Client: A lone tryptophan stands out among the residues of this site. The target is an organic solvent tolerance-like N-terminal domain-containing protein from Pectobacteriaceae: MKKGLFFLLAFMSMNVSAECWVVNNIKGQAAYNENSYQFKDSRLLEGDIHLTIAEGNISIKQNGTLYGEGMKFIPVSKNAIIGTDRSFGDTMIDSWAITKENKVLFSRINLSKDTPEMNSTTALVGDVIGKC

The starting binder is a nanobody, numbered sequentially like the target: EVQLVESGGGLVQPGGSLRLSCTASGMIEDILLQGWYRQAPGNQRELAATIFSSDKTRYADSVKGRFTISRDKNTVYLQMNSLKPEDTAVYYCHLFLQYGEINFKRYWGQGTQVTVSS

This is the structural model for those sequences.
């Protein structure tokens, strides 16, 4: 008979600094110019996101695909980053942070030169489900 | 997973017409806008036309009165009339969802070449 697989170590203590987090369930509110800046429910795409924050190595990946190709991230602290991107006449500012309560915080400001209807502000919260 | 397929490009004489089409895969919900960008050699990609979920439209000044954007279900069209040599470019269809996408995806097609020359 094969052994049952245990989650014996479902959660080790949450000490130790972590430089890579697995996050998901990132949802909240966004306000777009197209909707007269009325806040409406918003979310990131489904799937786990791997957020790495380390000196000289900041990356966000989903299914092995690098987030925000062309976005430049800088660390604000051990657990928080800001990224900027200026492509296609857009200015995008993202921030990511991990809290001690195992939450992920995300915000975005987008200004579109060519399509101001996309001008927006987004605020989302999600869960840290593990380390990577 | 969203995929966009463009068609309808080609070679045309000045003053001629072309109709581009772009079909999105599957059912797409929460679309904020669809549109067409173009990129001539050595230039940045620029907006040509946009249609919003409200059916409002926006055009670059250089194409107003000559280009018409429209949509039918999961397909967006660009009717290009009175074409000029300066309209020569690769035309990319794009799609933007209303929700905050992690990649800030404008979903893009692979591009279709439009060449206007005698």
């Amino acid at each position: 008979m094969k052994k049952g697989l245990f989650f014996l170590l479902a959660f080790m203590s949450m000490n130790v600094s972590a430089e890579c987090w697995v996050v998901n369930n990132i949802k909240g509110q966004a306000a777009y110019n197209e909707n007269s800046y009325q806040f409406k429910d918003s979310r990131l795409l489904e799937g786990d996101i791997h957020l790495t924050i380390a000196e000289g190595n900041i990356s966000i990946k989903q299914n092995g695909t690098l987030y925000g190709e062309g976005m430049k991230f800088i660390p604000v602290s051990k657990n928080a980053i800001i990224g900027t991107d200026r492509s296609f006449g857009d200015t995008m500012i993202d921030s990511w942070a991990i809290t001690k309560e195992n939450k992920v915080l995300f915000s975005r400001i987008n200004l579109s030169k060519d399509t101001p209807e996309m001008n927006s502000t987004t605020a989302l919260v999600g869960d840290v489900i593990g380390k990577c | 997973e969203v995929q966009l397929v463009e068609s309808g490009g080609g070679l045309v004489q000045p003053g001629g017409s072309l109709r581009l089409s772009c079909t999105a895969s599957g059912m797409i919900e929460d679309i904020l806008l669809q549109g067409w960008y173009r990129q001539a050699p050595g230039n940045q990609r620029e907006l040509a036309a946009t249609i919003f979920s409200s059916d409002k439209t926006r055009y670059a000044d250089s194409v107003k009165g000559r280009f018409t954007i429209s949509r039918d279900k999961n397909t967006v069209y660009l009717q290009m009339n009175s074409l000029k040599p300066e309209d020569t470019a690769v035309y990319y269809c794009h799609l933007f969802l209303q929700y905050g996408e992690i990649n800030f995806k404008r979903y893009w097609g692979q591009g279709t070449q439009v060449t206007v020359s005698s």

Consultant: That is target W96, in a strand, and the binder's CDR3 rests I102 against it. CDR2 meets the acidic target residues E34 and E117. All structures and binding effects here are computed, not measured. Each variant is built on and compared with the incumbent, the best design so far.

Client: With T50→S, S53→R and G100→D, does the binder still hold on as well?

Consultant: Yes, even better in the predictions, so this becomes the incumbent. The pose shifts. In CDR2, R53 forms a salt bridge with target E34, which serine only grazed, while position 50 still has no steady contact. In CDR3, D100 improves on glycine's glancing contacts, packing against target L44 and L45 and hydrogen-bonding to the L45 backbone. Either gain could matter, but neither is isolated.

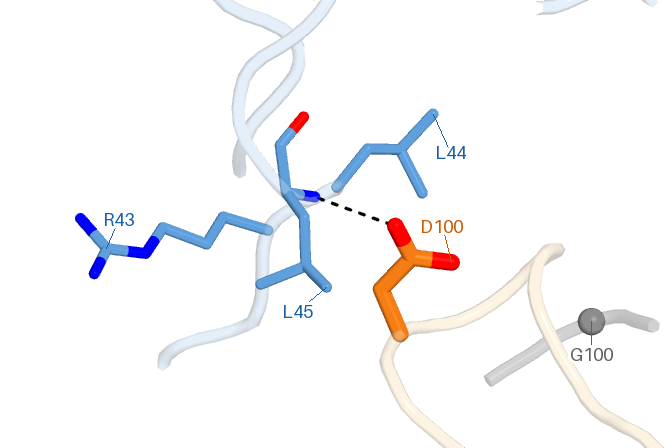
G100→D by target R43, L44 and L45, with the old binder laid onto the new pose: old side chain gray, new orange, target blue. These views use one predicted model apiece and draw its polar contacts as dashes; the description keeps to bonds found in a majority of the models.

Client: If we swap in K56→R, R58→K and D100→Q, does it hold any differently?

Consultant: Yes, its predicted hold weakens. R56 keeps the salt bridge to target E117, but K58 leaves target P116 and E117 for D114. Q100 loses aspartate's packing and backbone hydrogen bond. The blame cannot be apportioned.

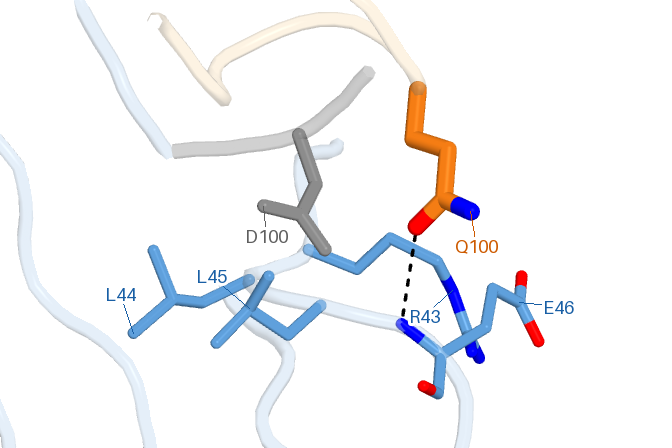
D100→Q near target R43, L44, L45 and E46.

Client: Is D100→K alone going to bind worse?

Consultant: Yes, it is predicted to. Lysine gives up target L44 and L45 and only brushes R43, while binder E101 loses its backbone hydrogen bond to target R108. A long, positive side chain seems ill suited to this loop.

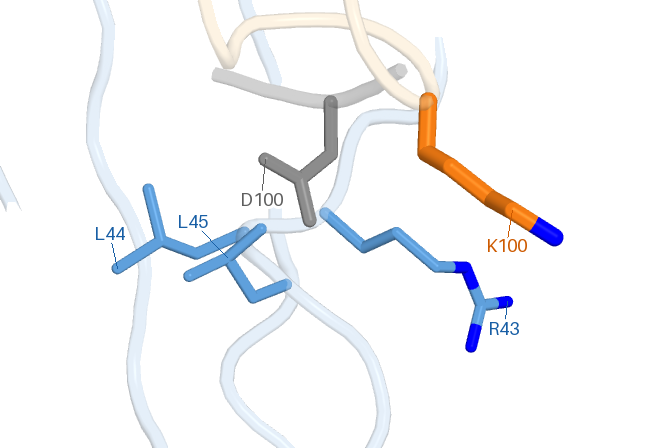
D100→K beside target R43, L44 and L45.

Client: Suppose R58→Y, I102→T and R106→Y were present. Would it be a poorer binder?

Consultant: Yes, far poorer by prediction, with no reliable pose. The arginines of CDR2 and CDR3 lose their salt bridges to target E117 and D90, respectively. Threonine also offers less hydrophobic surface for target L44, Y67, W96 and F106. Any of these could contribute.

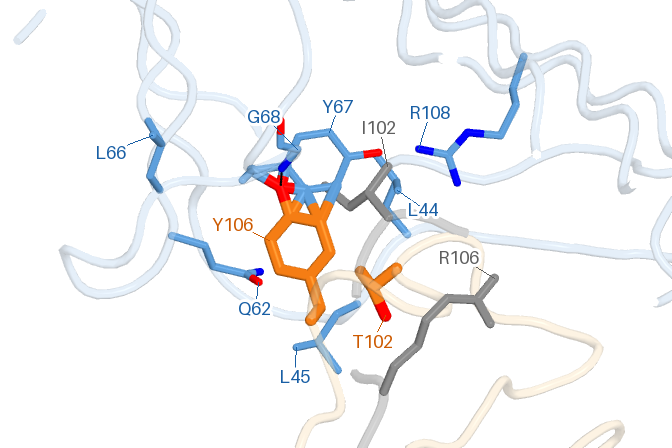
I102→T and R106→Y, with target L44, Y67 and R108.

Client: Tell me if F96→Y compromises binding.

Consultant: No, predicted binding is about the same, and the incumbent stays. Neither ring at this CDR3 position touches the target steadily, so the added hydroxyl apparently has little to gain or disturb.

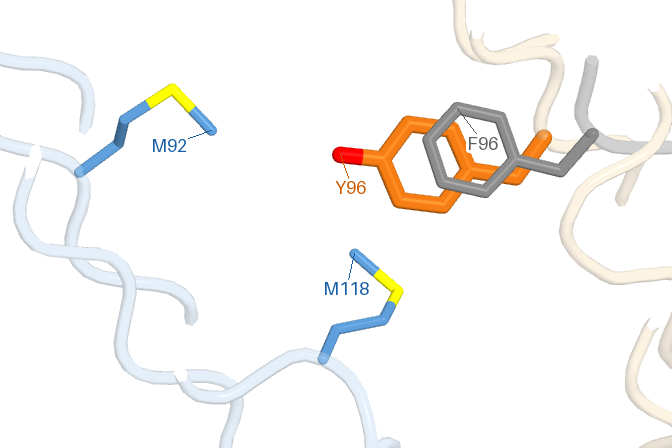
F96→Y with target M92 and M118.

Client: Does a variant with D100→E, N103→L and F104→D hold on as well as before?

Consultant: No, it is expected to hold less well, and its pose is uncertain. In the incumbent, D100 grips target L44 and L45, N103 hydrogen-bonds to target Q62, and F104 lies against target M92. Putting a charge beside that methionine may be costly, but the three effects are entangled.

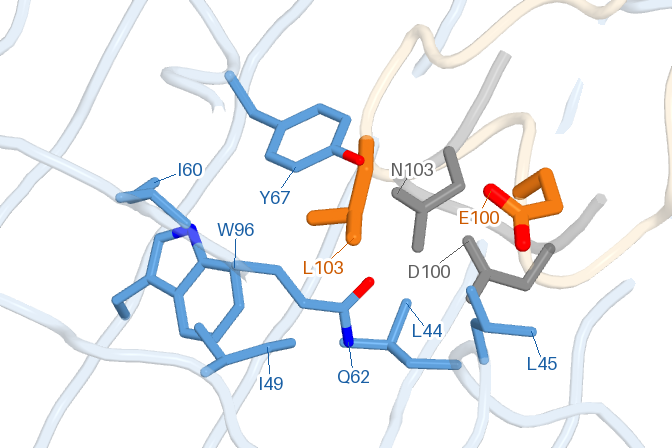
N103→L and D100→E near target L44, L45, Q62 and Y67.

Client: Do R58→F and R106→V change its hold?

Consultant: Yes, the predicted hold is far weaker, with no trustworthy pose. Neither hydrophobic replacement can pair with target E117 or D90 as the arginines do. That suggests at least one of these salt bridges matters.

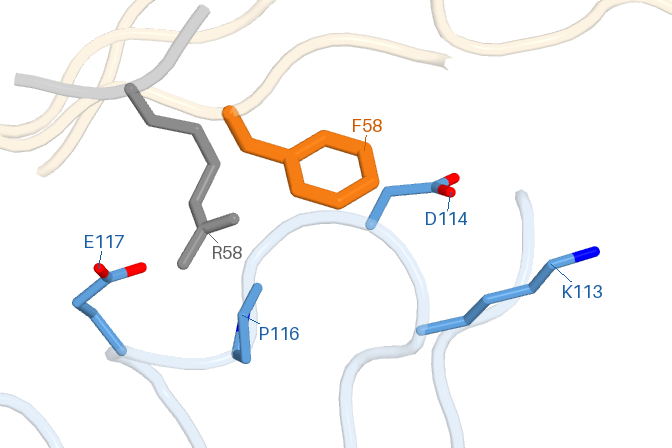
R58→F near target D114, P116 and E117.

Client: Will R53→I, Y99→R and D100→E make it bind worse?

Consultant: Yes, far worse in the modelling, which settles on no convincing pose. Isoleucine cannot form a salt bridge with target E34, arginine replaces a CDR3 ring lying on target L45, and glutamate lengthens the side chain that bonds to the L45 backbone. Their separate costs are unknown.

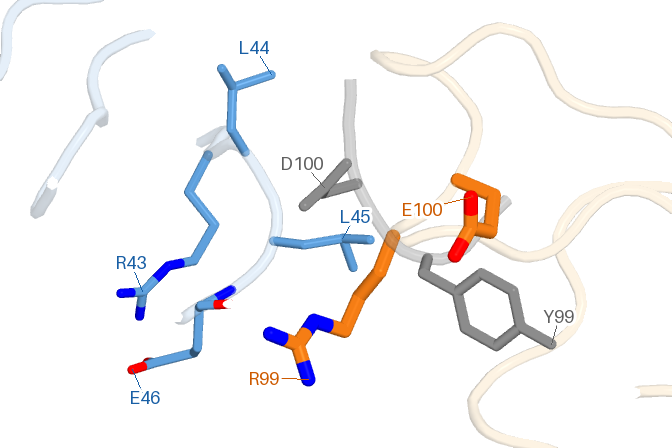
D100→E and Y99→R by target R43, L44, L45 and E46.

Client: Suppose R106→Y stood alone. Would that give a poorer binder?

Consultant: Yes, a poorer one is predicted. Arginine both packs against target F88 and pairs with D90, whereas tyrosine finds no lasting contact. Binder framework Y37 also loses its hydrogen bond to target D114. A ring seems no substitute for a long chain with a positive tip.

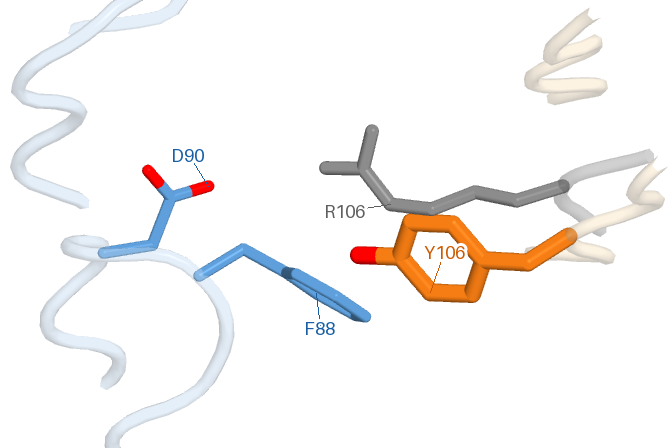
R106→Y with target F88 and D90.

Client: Tell me if Y99→T, E101→T and N103→Q compromise binding.

Consultant: Yes, predicted binding suffers. T99 only skims target L45. E101, in CDR3, hydrogen-bonds to target Y32 and S42 and packs against T122 and L124, while T101 makes only fleeting contacts. Q103 trades target Q62 for Y67. The threonines may simply lack reach.

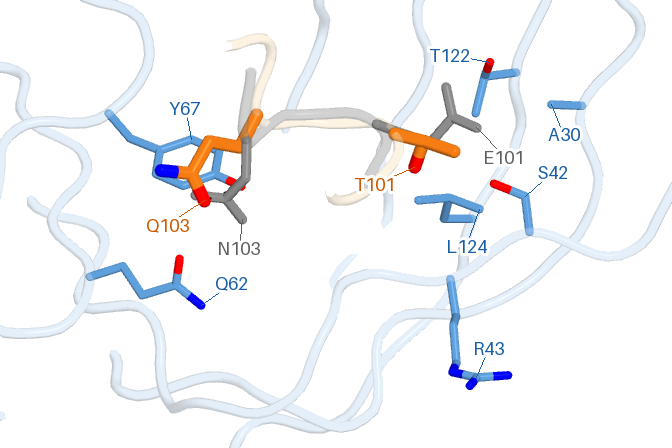
E101→T and N103→Q with target S42, Q62, Y67, T122 and L124.

Client: With S54→L and F104→L, does it hold on as well?

Consultant: Yes, and the predictions have it holding better, making this the new incumbent. Position 54, in CDR2, has no steady contact before or after, and L104 only grazes target M92, where phenylalanine packed. The contacts do not explain the gain.

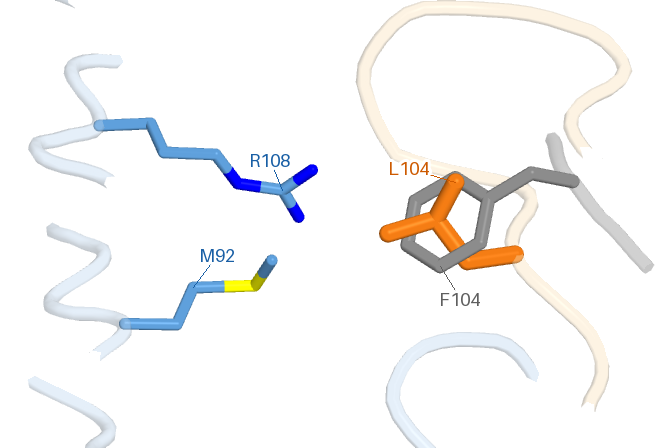
F104→L near target M92 and R108.

Client: If we now swap in N103→L, is the hold any different?

Consultant: Yes, it is predicted to be far better, and this variant takes over as incumbent. Asparagine packs against target Y67 in the preceding design, while leucine covers both Y67 and Q62, probably burying more nonpolar surface. Binder D30 and Q98 also gain a salt bridge and a hydrogen bond, respectively, to target R43. The same leucine appeared in an earlier, weaker variant, so a combination can mask a useful substitution.

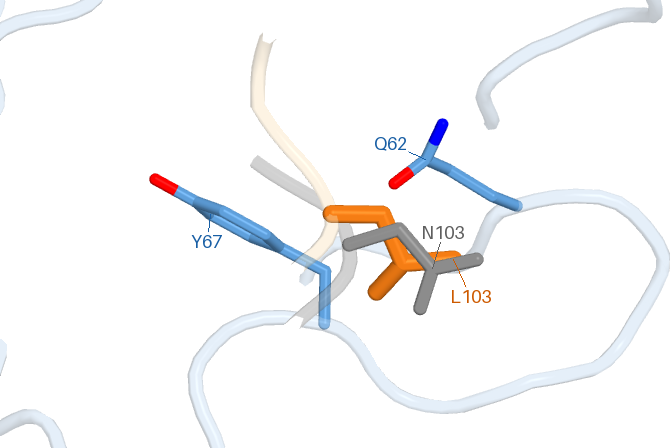
N103→L with target Q62 and Y67.

Client: Is a variant with Q98→E, E101→T and I102→L going to bind worse?

Consultant: Yes, far worse by computation, and the pose shifts. In CDR3, E98 leaves target R43 for Y32, T101 retains none of glutamate's steady contacts, and L102 lies on target L44 and Y67 instead of W96 and F106. The backbone hydrogen bond from position 102 to target R108 goes too. The loop appears to lose its seating.

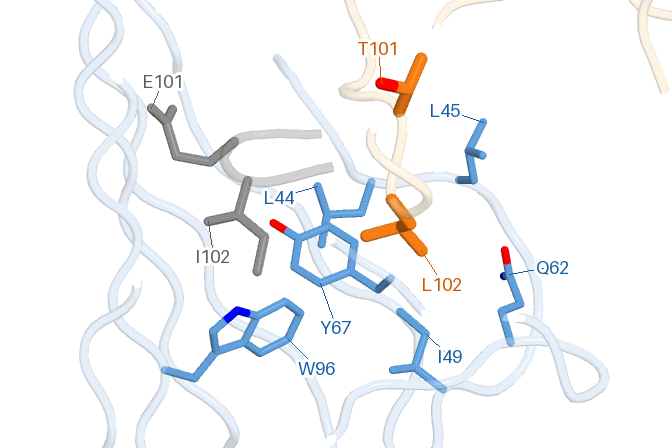
I102→L and E101→T near target L44, Y67 and W96, with the old binder laid onto the new pose.

Client: Suppose we had K56→R, D100→N and I102→K. Would it be poorer?

Consultant: Yes, far poorer in the predictions, with no dependable pose. Arginine keeps the charge that pairs with target E117, and asparagine keeps aspartate's size. Lysine puts a charge where isoleucine meets target L45, W96 and F106, which makes it the likeliest cause, though unproven.

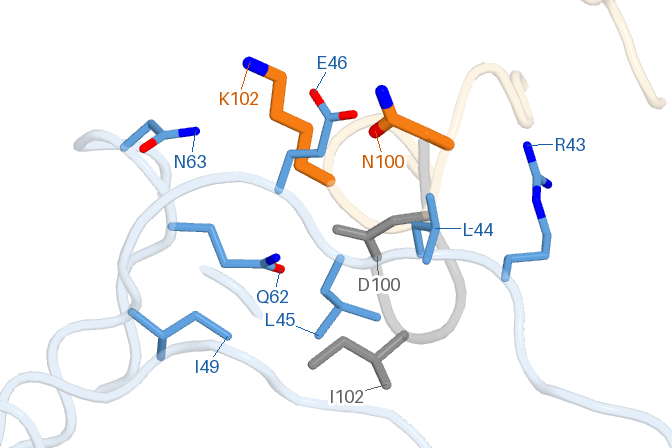
I102→K and D100→N near target L44, L45, I49 and Q62, with the variant laid onto the earlier pose.

Client: Tell me whether D100→N with L104→K compromises binding.

Consultant: No, predicted binding is about level, so the incumbent remains. N100 preserves the packing on target L45 and the hydrogen bond to Q62, suggesting that size and polarity count for more than charge here. K104 replaces a lightly touching leucine and sits near the like charge of target R108, with no evident net penalty.

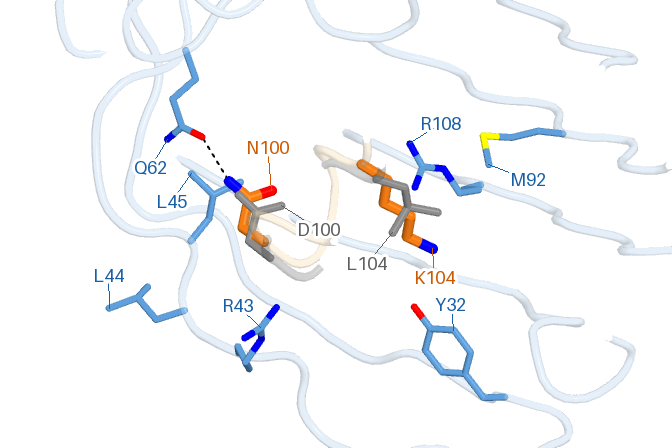
D100→N and L104→K with target L45, Q62, M92 and R108.

Client: Does the binder hold on as well with E101→N and I102→L?

Consultant: No, it is expected to hold far less well. L102 still reaches target W96 and F106. The shorter N101 hydrogen-bonds to target S42 and the R43 backbone but loses Y32, T122 and L124. Binder D30 and Q98 also let go of target R43. Glutamate's reach may be what is missing, though leucine's different branching could matter too.

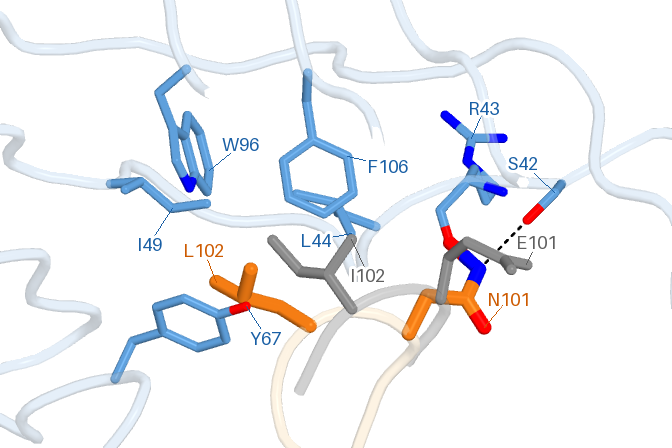
I102→L and E101→N with target S42, R43, Y67, W96 and F106.

Client: If we swap in L32→D and I102→E, does anything change?

Consultant: Yes, the predicted hold is far weaker, and the pose moves. In CDR1, D32 loses leucine's contact with target M118. E102 abandons target W96 and F106, only grazing L44 and R108. Both put carboxylates where hydrophobic packing was, plausibly at a high cost in shed water.

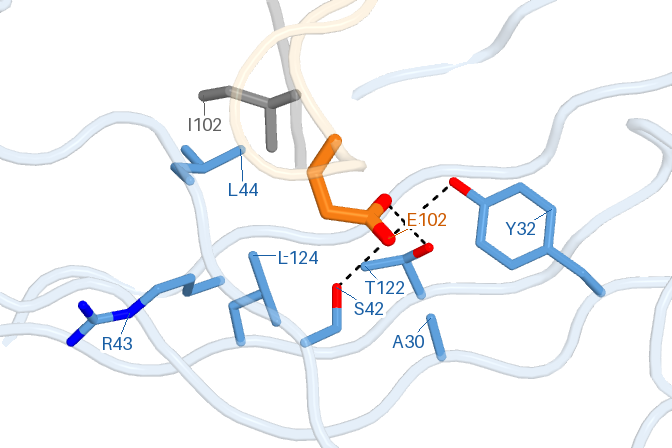
I102→E near target Y32, S42, R43 and L44.

Client: Is L32→F going to bind worse?

Consultant: Yes, far worse by prediction. Phenylalanine still packs against target M118, but binder F52 loses that methionine, and binder D30 and Q98 lose their bonds to target R43. The bulkier ring may displace its neighbors, so being hydrophobic seems insufficient here.

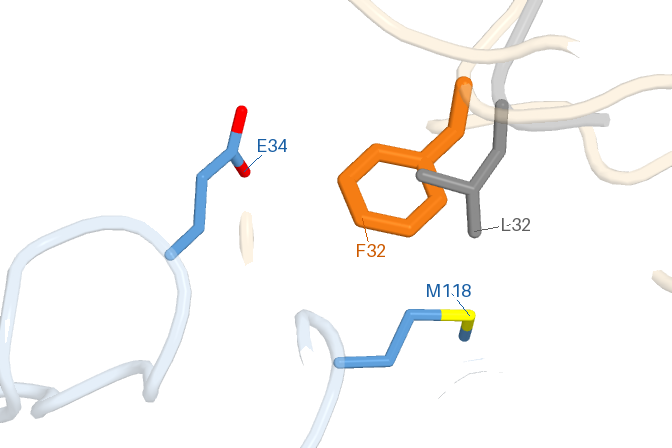
L32→F with target E34 and M118.

Client: Which design comes out best overall?

Consultant: The one carrying T50→S, S53→R, S54→L, G100→D, N103→L and F104→L. It is predicted to bind far better than the start, with a confidently modelled interface: EVQLVESGGGLVQPGGSLRLSCTASGMIEDILLQGWYRQAPGNQRELAASIFRLDKTRYADSVKGRFTISRDKNTVYLQMNSLKPEDTAVYYCHLFLQYDEILLKRYWGQGTQVTVSS

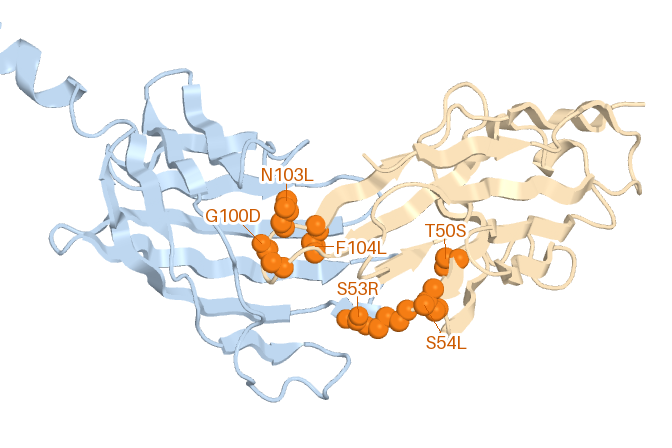
The final complex, target pale blue and binder pale orange, with side chains that differ from the start as orange spheres.

Client: So what does this target want from a binder?

Consultant: The predictions favor a hydrophobic center in CDR3: I102 against target W96, F106 and L45, and L103 over target Q62 and Y67. Beside them, they favor a short polar residue at binder position 100, aspartate or asparagine, and the long E101 reaching target Y32, T122 and L124.

Around that center, they favor positive side chains facing the target's acids: binder R53 with E34, K56 and R58 with E117, and R106 with D90. Binder L32 suits target M118, and binder D30 and Q98 engage target R43.

They disfavor lysine at binder position 100, tyrosine at 106 and phenylalanine at 32, each tested alone. Charges at 102, shorter side chains at 101 and aromatics at 58 also look unwise, though that evidence comes only from combined substitutions.